Interviewer: What is the target?

Designer: A MazG-like family protein, possibly a single domain of it.

Interviewer: These are the starting sequences.

Target: MEIAKNIKIIDNLQCQLLSLVSQLFLSMQNSDMTTAERAEILAGIEVILYLLSEKLGVSCKTLDQKAMARIKVGILKEESNEEWKNSLLGILHHLENRI

Binder, an 80-residue miniprotein: SYMTIKEILNKLIKAGNEGNVKEDDLLELLRSAKHIEDNGKTEKERKTGKALKGLIIAAIRIFSPNDPEVTEKLIEEALN

In silico complex, binder last:
Amino acid sequence: MEIAKNIKIIDNLQCQLLSLVSQLFLSMQNSDMTTAERAEILAGIEVILYLLSEKLGVSCKTLDQKAMARIKVGILKEESNEEWKNSLLGILHHLENRI
Amino acid sequence: SYMTIKEILNKLIKAGNEGNVKEDDLLELLRSAKHIEDNGKTEKERKTGKALKGLIIAAIRIFSPNDPEVTEKLIEEALN
Repeated sequence: MEIAKNIKIIDNLQCQLLSLVSQLFLSMQNSDMTTAERAEILAGIEVILYLLSEKLGVSCKTLDQKAMARIKVGILKEESNEEWKNSLLGILHHLENRI
Repeated sequence: SYMTIKEILNKLIKAGNEGNVKEDDLLELLRSAKHIEDNGKTEKERKTGKALKGLIIAAIRIFSPNDPEVTEKLIEEALN
């Protein structure tokens, strides 16, 4: 029962992720989509990724640490695009303060 | 006949919302996304088709009940 319940939960999270990612792409085809509506889609994706991560054995803390490591590499590789680098730094600072 | 970008996305949204994501439906969507990638009238449309192709391939790999070797063969056949 508990194994079957976890399989169903993971399956449902994957279906929700497919729907939300598809909604994000659709928002780029629809000029009437507001920033608030797009934020709701992005927030849904974020929550689903954390839930799926936990169910797959990757804690939210570990996921954040992996994201920070990826961002640090991205900053080091970026030589010319200051706006992109500043965006990455902003996200890194955000994640570091989550402690 | 082939589906538009919006038709593909709406079908993906519906399938995900209903929790009923089937390999055969995804393979049909993949053929339409490939057609858009190859035949889209603008660069933006062709790039969107390519992005949808990638999303749908990932979905097939996730939801397919087949062994991975069979799944990859079905994907390749749909792309050719």

Where is the site?

Designer: Along a helical stretch of the target from Asp11 to Gln29, plus Asn30 in a loop. Hydrophobic Leu18, Val21, Phe25 and Leu26 lie beside polar Gln14, Ser19, Ser22 and Gln23. The binder faces them with helices 1 and 3 and a loop. Every structure and binding change here is a computed prediction, not a measurement.

Interviewer: Does replacing binder residues with p.Leu12Ile and p.Ile13Arg improve on the start?

Designer: No, predicted binding declines sharply. These helix 1 positions originally cover the target's Leu18 and its Ser22, Gln23 and Leu26, respectively. The candidate has no reliable docked structure, and either replacement could be responsible.

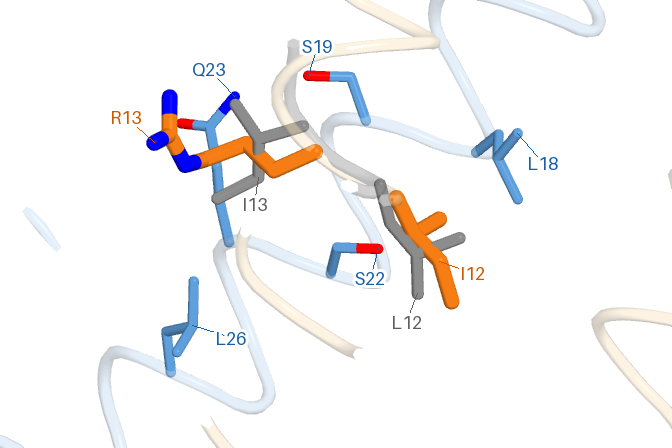
Binder p.Ile13Arg and p.Leu12Ile near target Leu18, Ser22, Gln23 and Leu26, with old side chains gray, new ones orange and target residues blue. Throughout, dashed lines are the polar contacts of just the one model drawn; the text goes by what most predictions agree on, which may be fewer bonds.

Interviewer: Which way does affinity move with p.Leu9Met, p.Leu12Phe and p.Asn17Val, all in helix 1?

Designer: Far downward in the prediction, with no dependable binding position. The binder's Leu9 normally rests against target Ser22, Phe25 and Leu26, and its Asn17 hydrogen-bonds to target Ser19. Valine's side chain cannot make that bond, though the other replacements may also hurt.

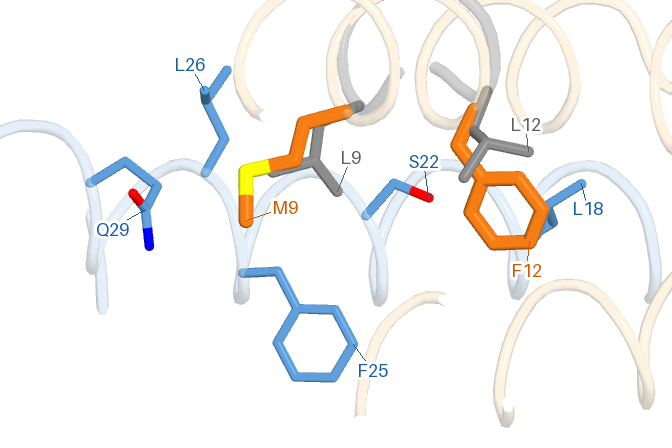
Binder p.Leu9Met and p.Leu12Phe, overlaid on the earlier pose, near target Leu18, Ser22, Phe25 and Leu26.

Interviewer: What's the verdict on p.Leu9Ile alone?

Designer: Very unfavorable: much weaker predicted binding, and no trustworthy placement. Isoleucine is equally hydrophobic but branches nearer the backbone, so the fit against target Ser22, Phe25 and Leu26 probably depends on shape.

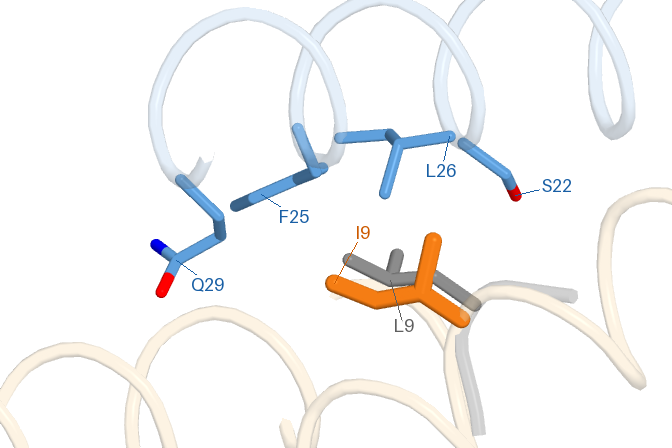
Binder p.Leu9Ile beside target Ser22, Phe25 and Leu26.

Interviewer: Does p.Asn17Asp improve binding?

Designer: Yes, predicted binding improves, and this becomes the working design. Aspartate keeps the hydrogen bond to target Ser19. It has asparagine's reach, and its charged carboxylate may accept that bond more strongly.

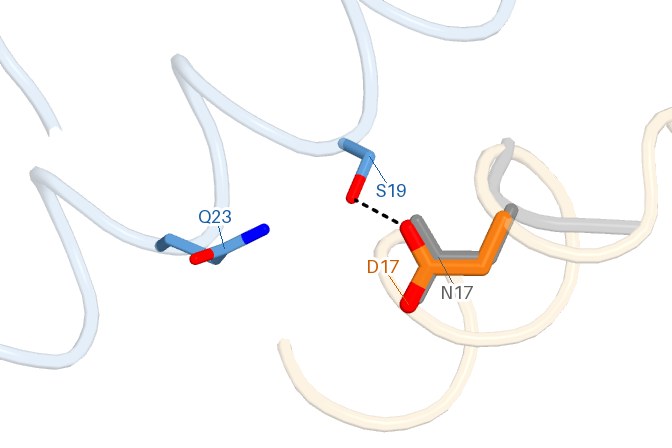
Binder p.Asn17Asp beside target Ser19 and Gln23.

Interviewer: Where does affinity go with p.Leu55Asp and p.Phe63Tyr in helix 3?

Designer: Steeply down, the model predicts, and no convincing complex forms. In the working design, Leu55 covers target Leu18, Val21 and Phe25, while Phe63 meets target Gln14 and Cys15. Burying a charge in that greasy patch is plausibly costly, but the tyrosine's effect isn't separated out.

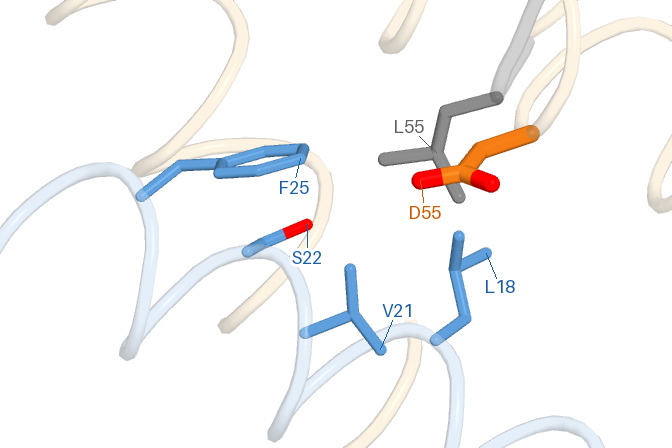
Binder p.Leu55Asp beside target Leu18, Val21, Ser22 and Phe25.

Interviewer: And the verdict on p.Leu12Tyr, p.Asp17Phe and p.Ala59Glu?

Designer: Much weaker predicted binding, with the docking uncertain. The binder's Leu12 and, in helix 3, Ala59 both contact target Leu18. Larger, more polar residues may fit poorly there, and phenylalanine cannot hydrogen-bond to target Ser19.

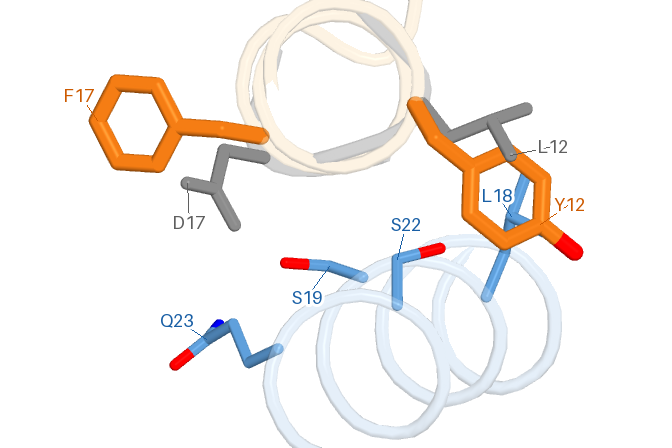
Binder p.Leu12Tyr and p.Asp17Phe, overlaid on the earlier pose, near target Leu18, Ser19 and Ser22.

Interviewer: Is binding better with p.Leu12Ala and p.Leu55Val?

Designer: No, it is predicted to decline. Alanine only grazes target Leu18, and valine keeps target Phe25 but gives up Leu18 and Val21. The binder's Leu52 picks up Phe25, apparently too little to offset the shorter side chains.

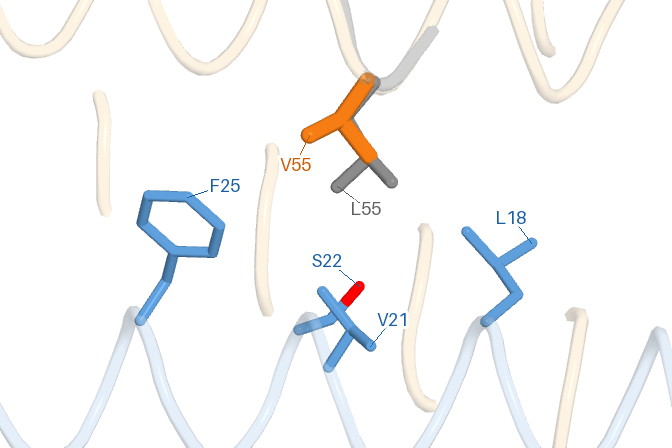
Binder p.Leu55Val near target Leu18, Val21 and Phe25.

Interviewer: Which direction does p.Val21Asp, in the binder's loop, take affinity?

Designer: Sharply downward, by prediction. Valine lies against target Leu18, whereas aspartate finds no lasting partner. Binder Leu12 also loses Leu18, and binder Phe63 loses target Gln14, suggesting this hydrophobic loop residue helps seat both helices.

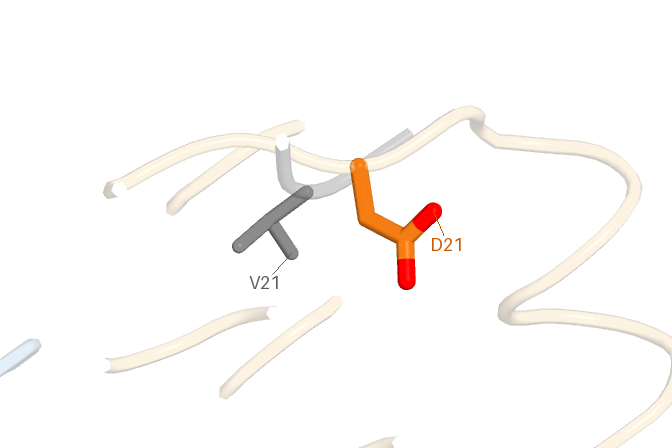
Binder p.Val21Asp, with the old binder overlaid on the new pose and no target residue close enough to draw.

Interviewer: How does p.Ile62Asn in helix 3 fare?

Designer: Very unfavorably for predicted binding. Packing against target Gln14 turns into a hydrogen bond with it, and binder Leu55 loses target Phe25. An exposed hydrogen bond competes with water and seemingly can't make up for the lost packing.

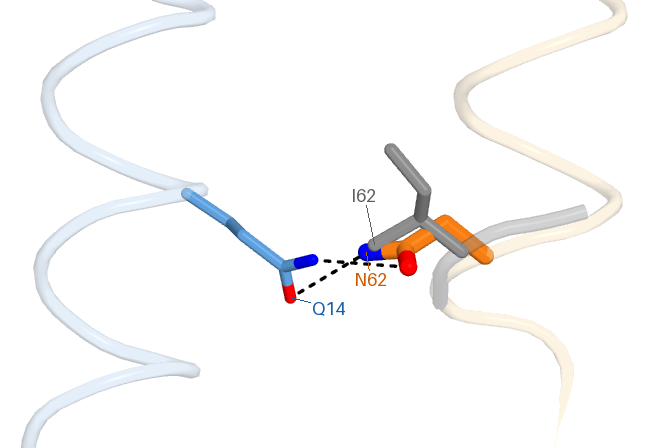
Binder p.Ile62Asn beside target Gln14.

Interviewer: Do p.Asn10Lys, p.Leu52Val and p.Ile60Val improve binding?

Designer: Yes, in the prediction, and all three join the working design. Position 10 in helix 1 only brushes target Leu26 before and after, while 52 and 60 in helix 3 make no stable target contact. The contacts don't explain the gain.

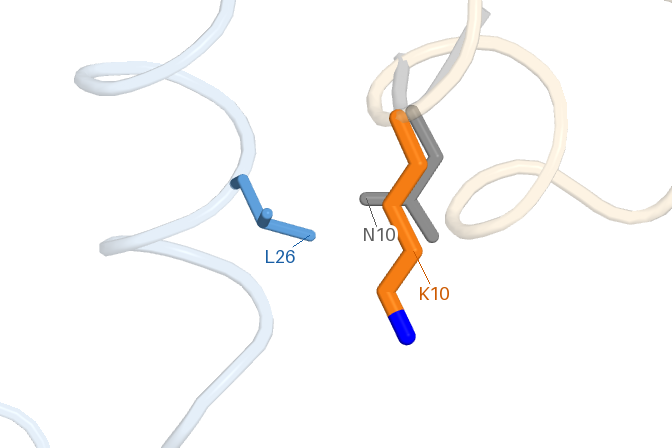
Binder p.Asn10Lys near target Leu26.

Interviewer: How does affinity move with p.Gly16Ala, p.Leu55Phe and p.Ala59Glu?

Designer: Downward, the model says, although contacts grow. In helix 1, alanine presses on target Cys15, Leu18 and Ser19, where glycine hardly touched the target. Phenylalanine adds target Ser22 to leucine's contacts, and glutamate still meets target Leu18. Crowding or a charge beside that leucine could outweigh the extra contact.

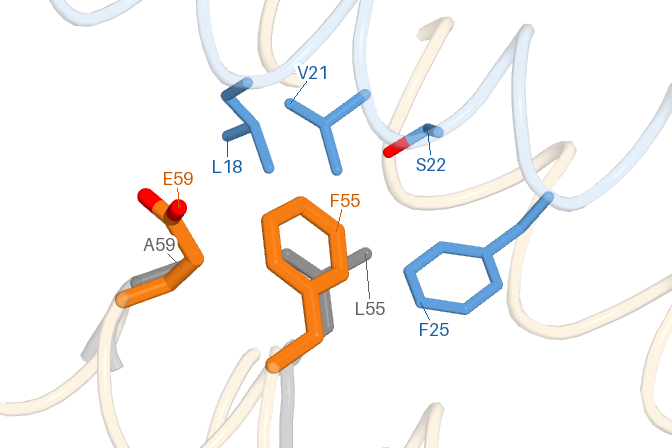
Binder p.Leu55Phe and p.Ala59Glu beside target Leu18, Val21, Ser22 and Phe25.

Interviewer: What's the verdict on p.Asp25Leu and p.Ile36Thr in helix 2?

Designer: Favorable: predicted binding is stronger, and both enter the working design. Neither position holds a target contact before or after, and binder Ile5 even loses target Gln29. Any benefit seems indirect, perhaps through the binder's fold.

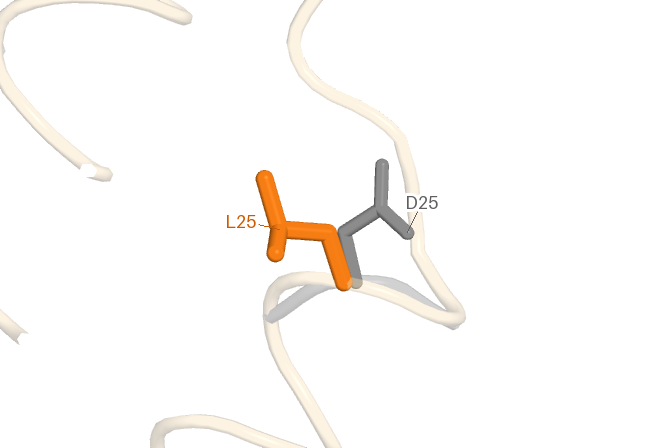
Binder p.Asp25Leu, with no target residue near enough to draw.

Interviewer: Does binding improve with p.Leu12Val, p.Ile13Glu and p.Ala51Arg?

Designer: No, predicted binding drops heavily. Valine sits closer against target Leu18 and Ser22, and position 51 in helix 3 still just skims target Phe25. Glutamate keeps target Gln23 but trades Ser22 packing for a backbone hydrogen bond with Ser19. Binder Lys6 loses target Leu26 and binder Leu55 loses target Leu18, so the interface appears to shift at the expense of hydrophobic contact.

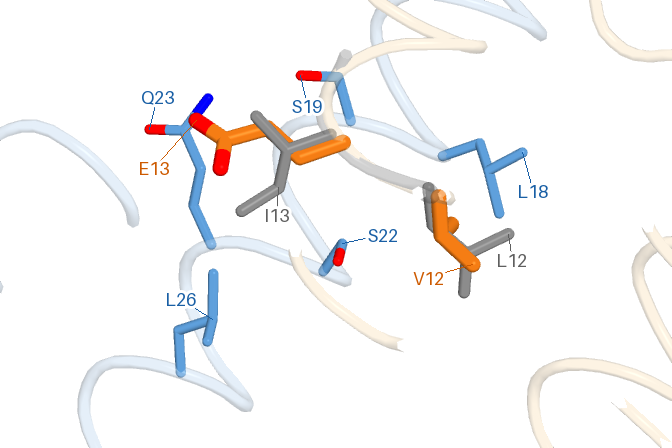
Binder p.Ile13Glu and p.Leu12Val beside target Leu18, Ser19, Ser22 and Gln23.

Interviewer: Which way does p.Ile13Asp alone move affinity?

Designer: Downward, as modelled. Aspartate hydrogen-bonds to target Ser19 and Gln23 but gives up packing on Ser22. Binder Asp17 loses its own bond to Ser19, and binder Lys6 loses target Leu26. The new bonds seem to displace useful interactions.

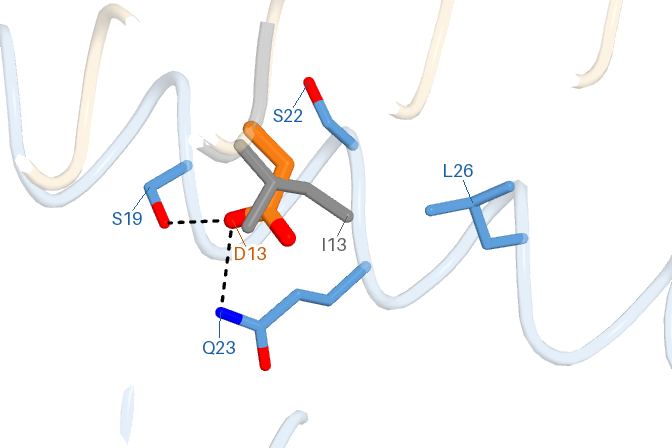
Binder p.Ile13Asp beside target Ser19, Ser22 and Gln23.

Interviewer: What about p.Ile13Arg, p.Val52Ala and p.Leu55Thr?

Designer: Very unfavorable: predicted binding is far weaker. Arginine keeps target Gln23 but not Ser22, alanine only grazes target Phe25 as valine did, and threonine largely withdraws from target Leu18, Val21 and Phe25. Binder Lys44 and Thr48 gain hydrogen bonds to the target's Met28 backbone and Gln29, respectively, which apparently can't replace the central packing.

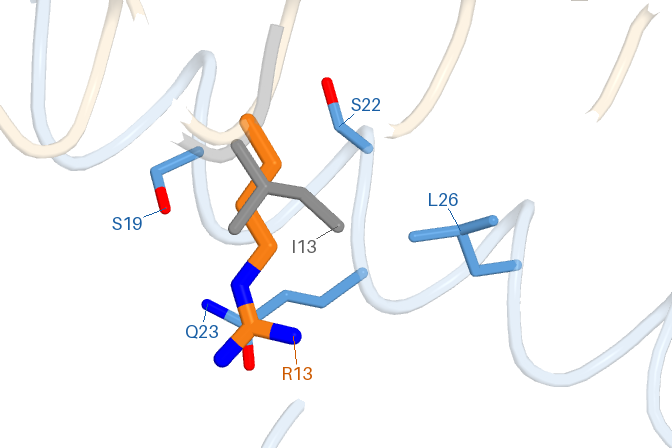
Binder p.Ile13Arg near target Ser19, Ser22, Gln23 and Leu26.

Interviewer: Does p.Gly19Trp, in the binder's loop, improve binding?

Designer: No, a decline is predicted. Glycine scarcely reaches target Cys15, while tryptophan lies against it and target Asn12, and binder Lys6 gains a hydrogen bond to the target's Gln29 backbone. Those contacts don't account for the decline; the loop may need glycine's backbone freedom.

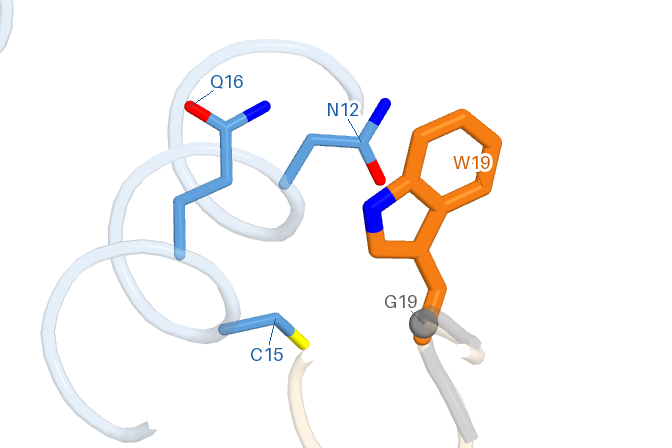
Binder p.Gly19Trp beside target Asn12, Cys15 and Gln16.

Interviewer: Where does affinity head with p.Lys6Glu, p.Gly16Leu and p.Asp17Glu in helix 1?

Designer: Far downward, by prediction. Position 6 keeps target Leu26 but loses Gln29, and the longer acid at 17 loses the bond to target Ser19. Leucine fills in against target Cys15, Leu18 and Ser19, yet binder Val21 and Ala59 leave Leu18, and binder Ile62 leaves target Gln14. The added bulk may wedge the surfaces apart.

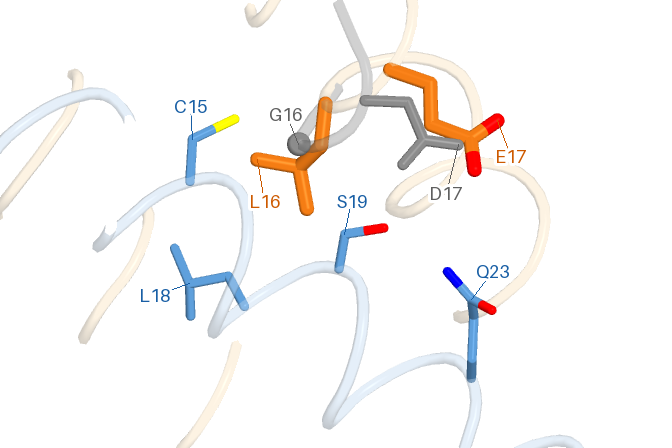
Binder p.Gly16Leu and p.Asp17Glu near target Cys15, Leu18, Ser19 and Gln23.

Interviewer: What's the verdict on p.Gly16Phe, p.Gly19Lys and p.Thr48Tyr?

Designer: Much weaker predicted binding, with no credible bound arrangement. Both binder glycines lie in light contact with target Cys15, and Thr48 in helix 3 brushes target Gln29. There may be no room for larger residues, though none is isolated here.

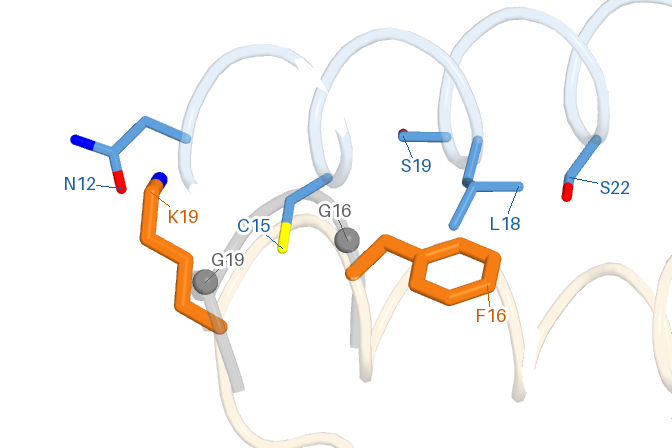
Binder p.Gly16Phe and p.Gly19Lys near target Asn12, Cys15, Leu18 and Ser19.

Interviewer: Is binding improved by p.Leu9Trp and p.Val21Thr?

Designer: No, predicted binding falls steeply. Tryptophan retains leucine's contacts with target Ser22, Phe25 and Leu26, but threonine lets go of target Leu18. That echoes aspartate at binder position 21, although tryptophan's bulk could contribute.

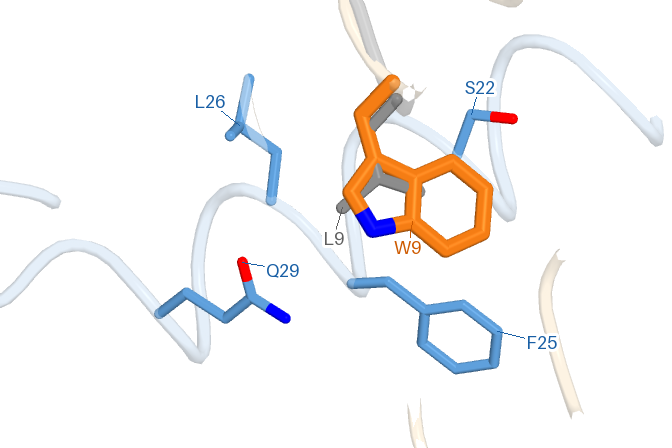
Binder p.Leu9Trp beside target Ser22, Phe25 and Leu26.

Interviewer: Which design is best overall?

Designer: The one carrying p.Asn10Lys, p.Asn17Asp, p.Asp25Leu, p.Ile36Thr, p.Leu52Val and p.Ile60Val. It is predicted to bind far better than the start, with a confidently modelled interface.

Its sequence: SYMTIKEILKKLIKAGDEGNVKEDLLLELLRSAKHTEDNGKTEKERKTGKAVKGLIIAAVRIFSPNDPEVTEKLIEEALN

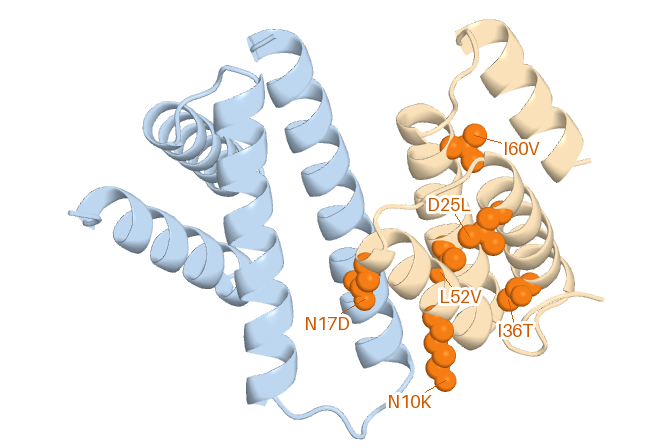
The whole final complex, target pale blue and binder pale orange, with side chains that differ from the start as orange spheres.

Interviewer: So what does this target want from a binder?

Designer: The predictions favor close hydrophobic packing along its helix. That means binder Leu9 against target Ser22, Phe25 and Leu26, and binder Ile13 against target Ser22 and Gln23. Binder Val21, Leu55 and Ala59 surround target Leu18, with Leu55 also covering target Val21 and Phe25. Binder Ile62 and Phe63 hold one end at target Gln14 and Cys15, and binder Lys6 holds the other at target Leu26 and Gln29. The favored polar partner for target Ser19 is a short acid, binder Asp17.

They disfavor reshaping binder Leu9, putting polar side chains at 13, 21 or 62, and enlarging Gly19. Enlarging Gly16 or changing Leu55 or Ala59 also looks risky, though that evidence comes only from combined replacements. Extra contacts or hydrogen bonds do not by themselves bring stronger predicted binding, and the modelled gains come from keeping the central packing while adjusting position 17 and residues with little or no target contact.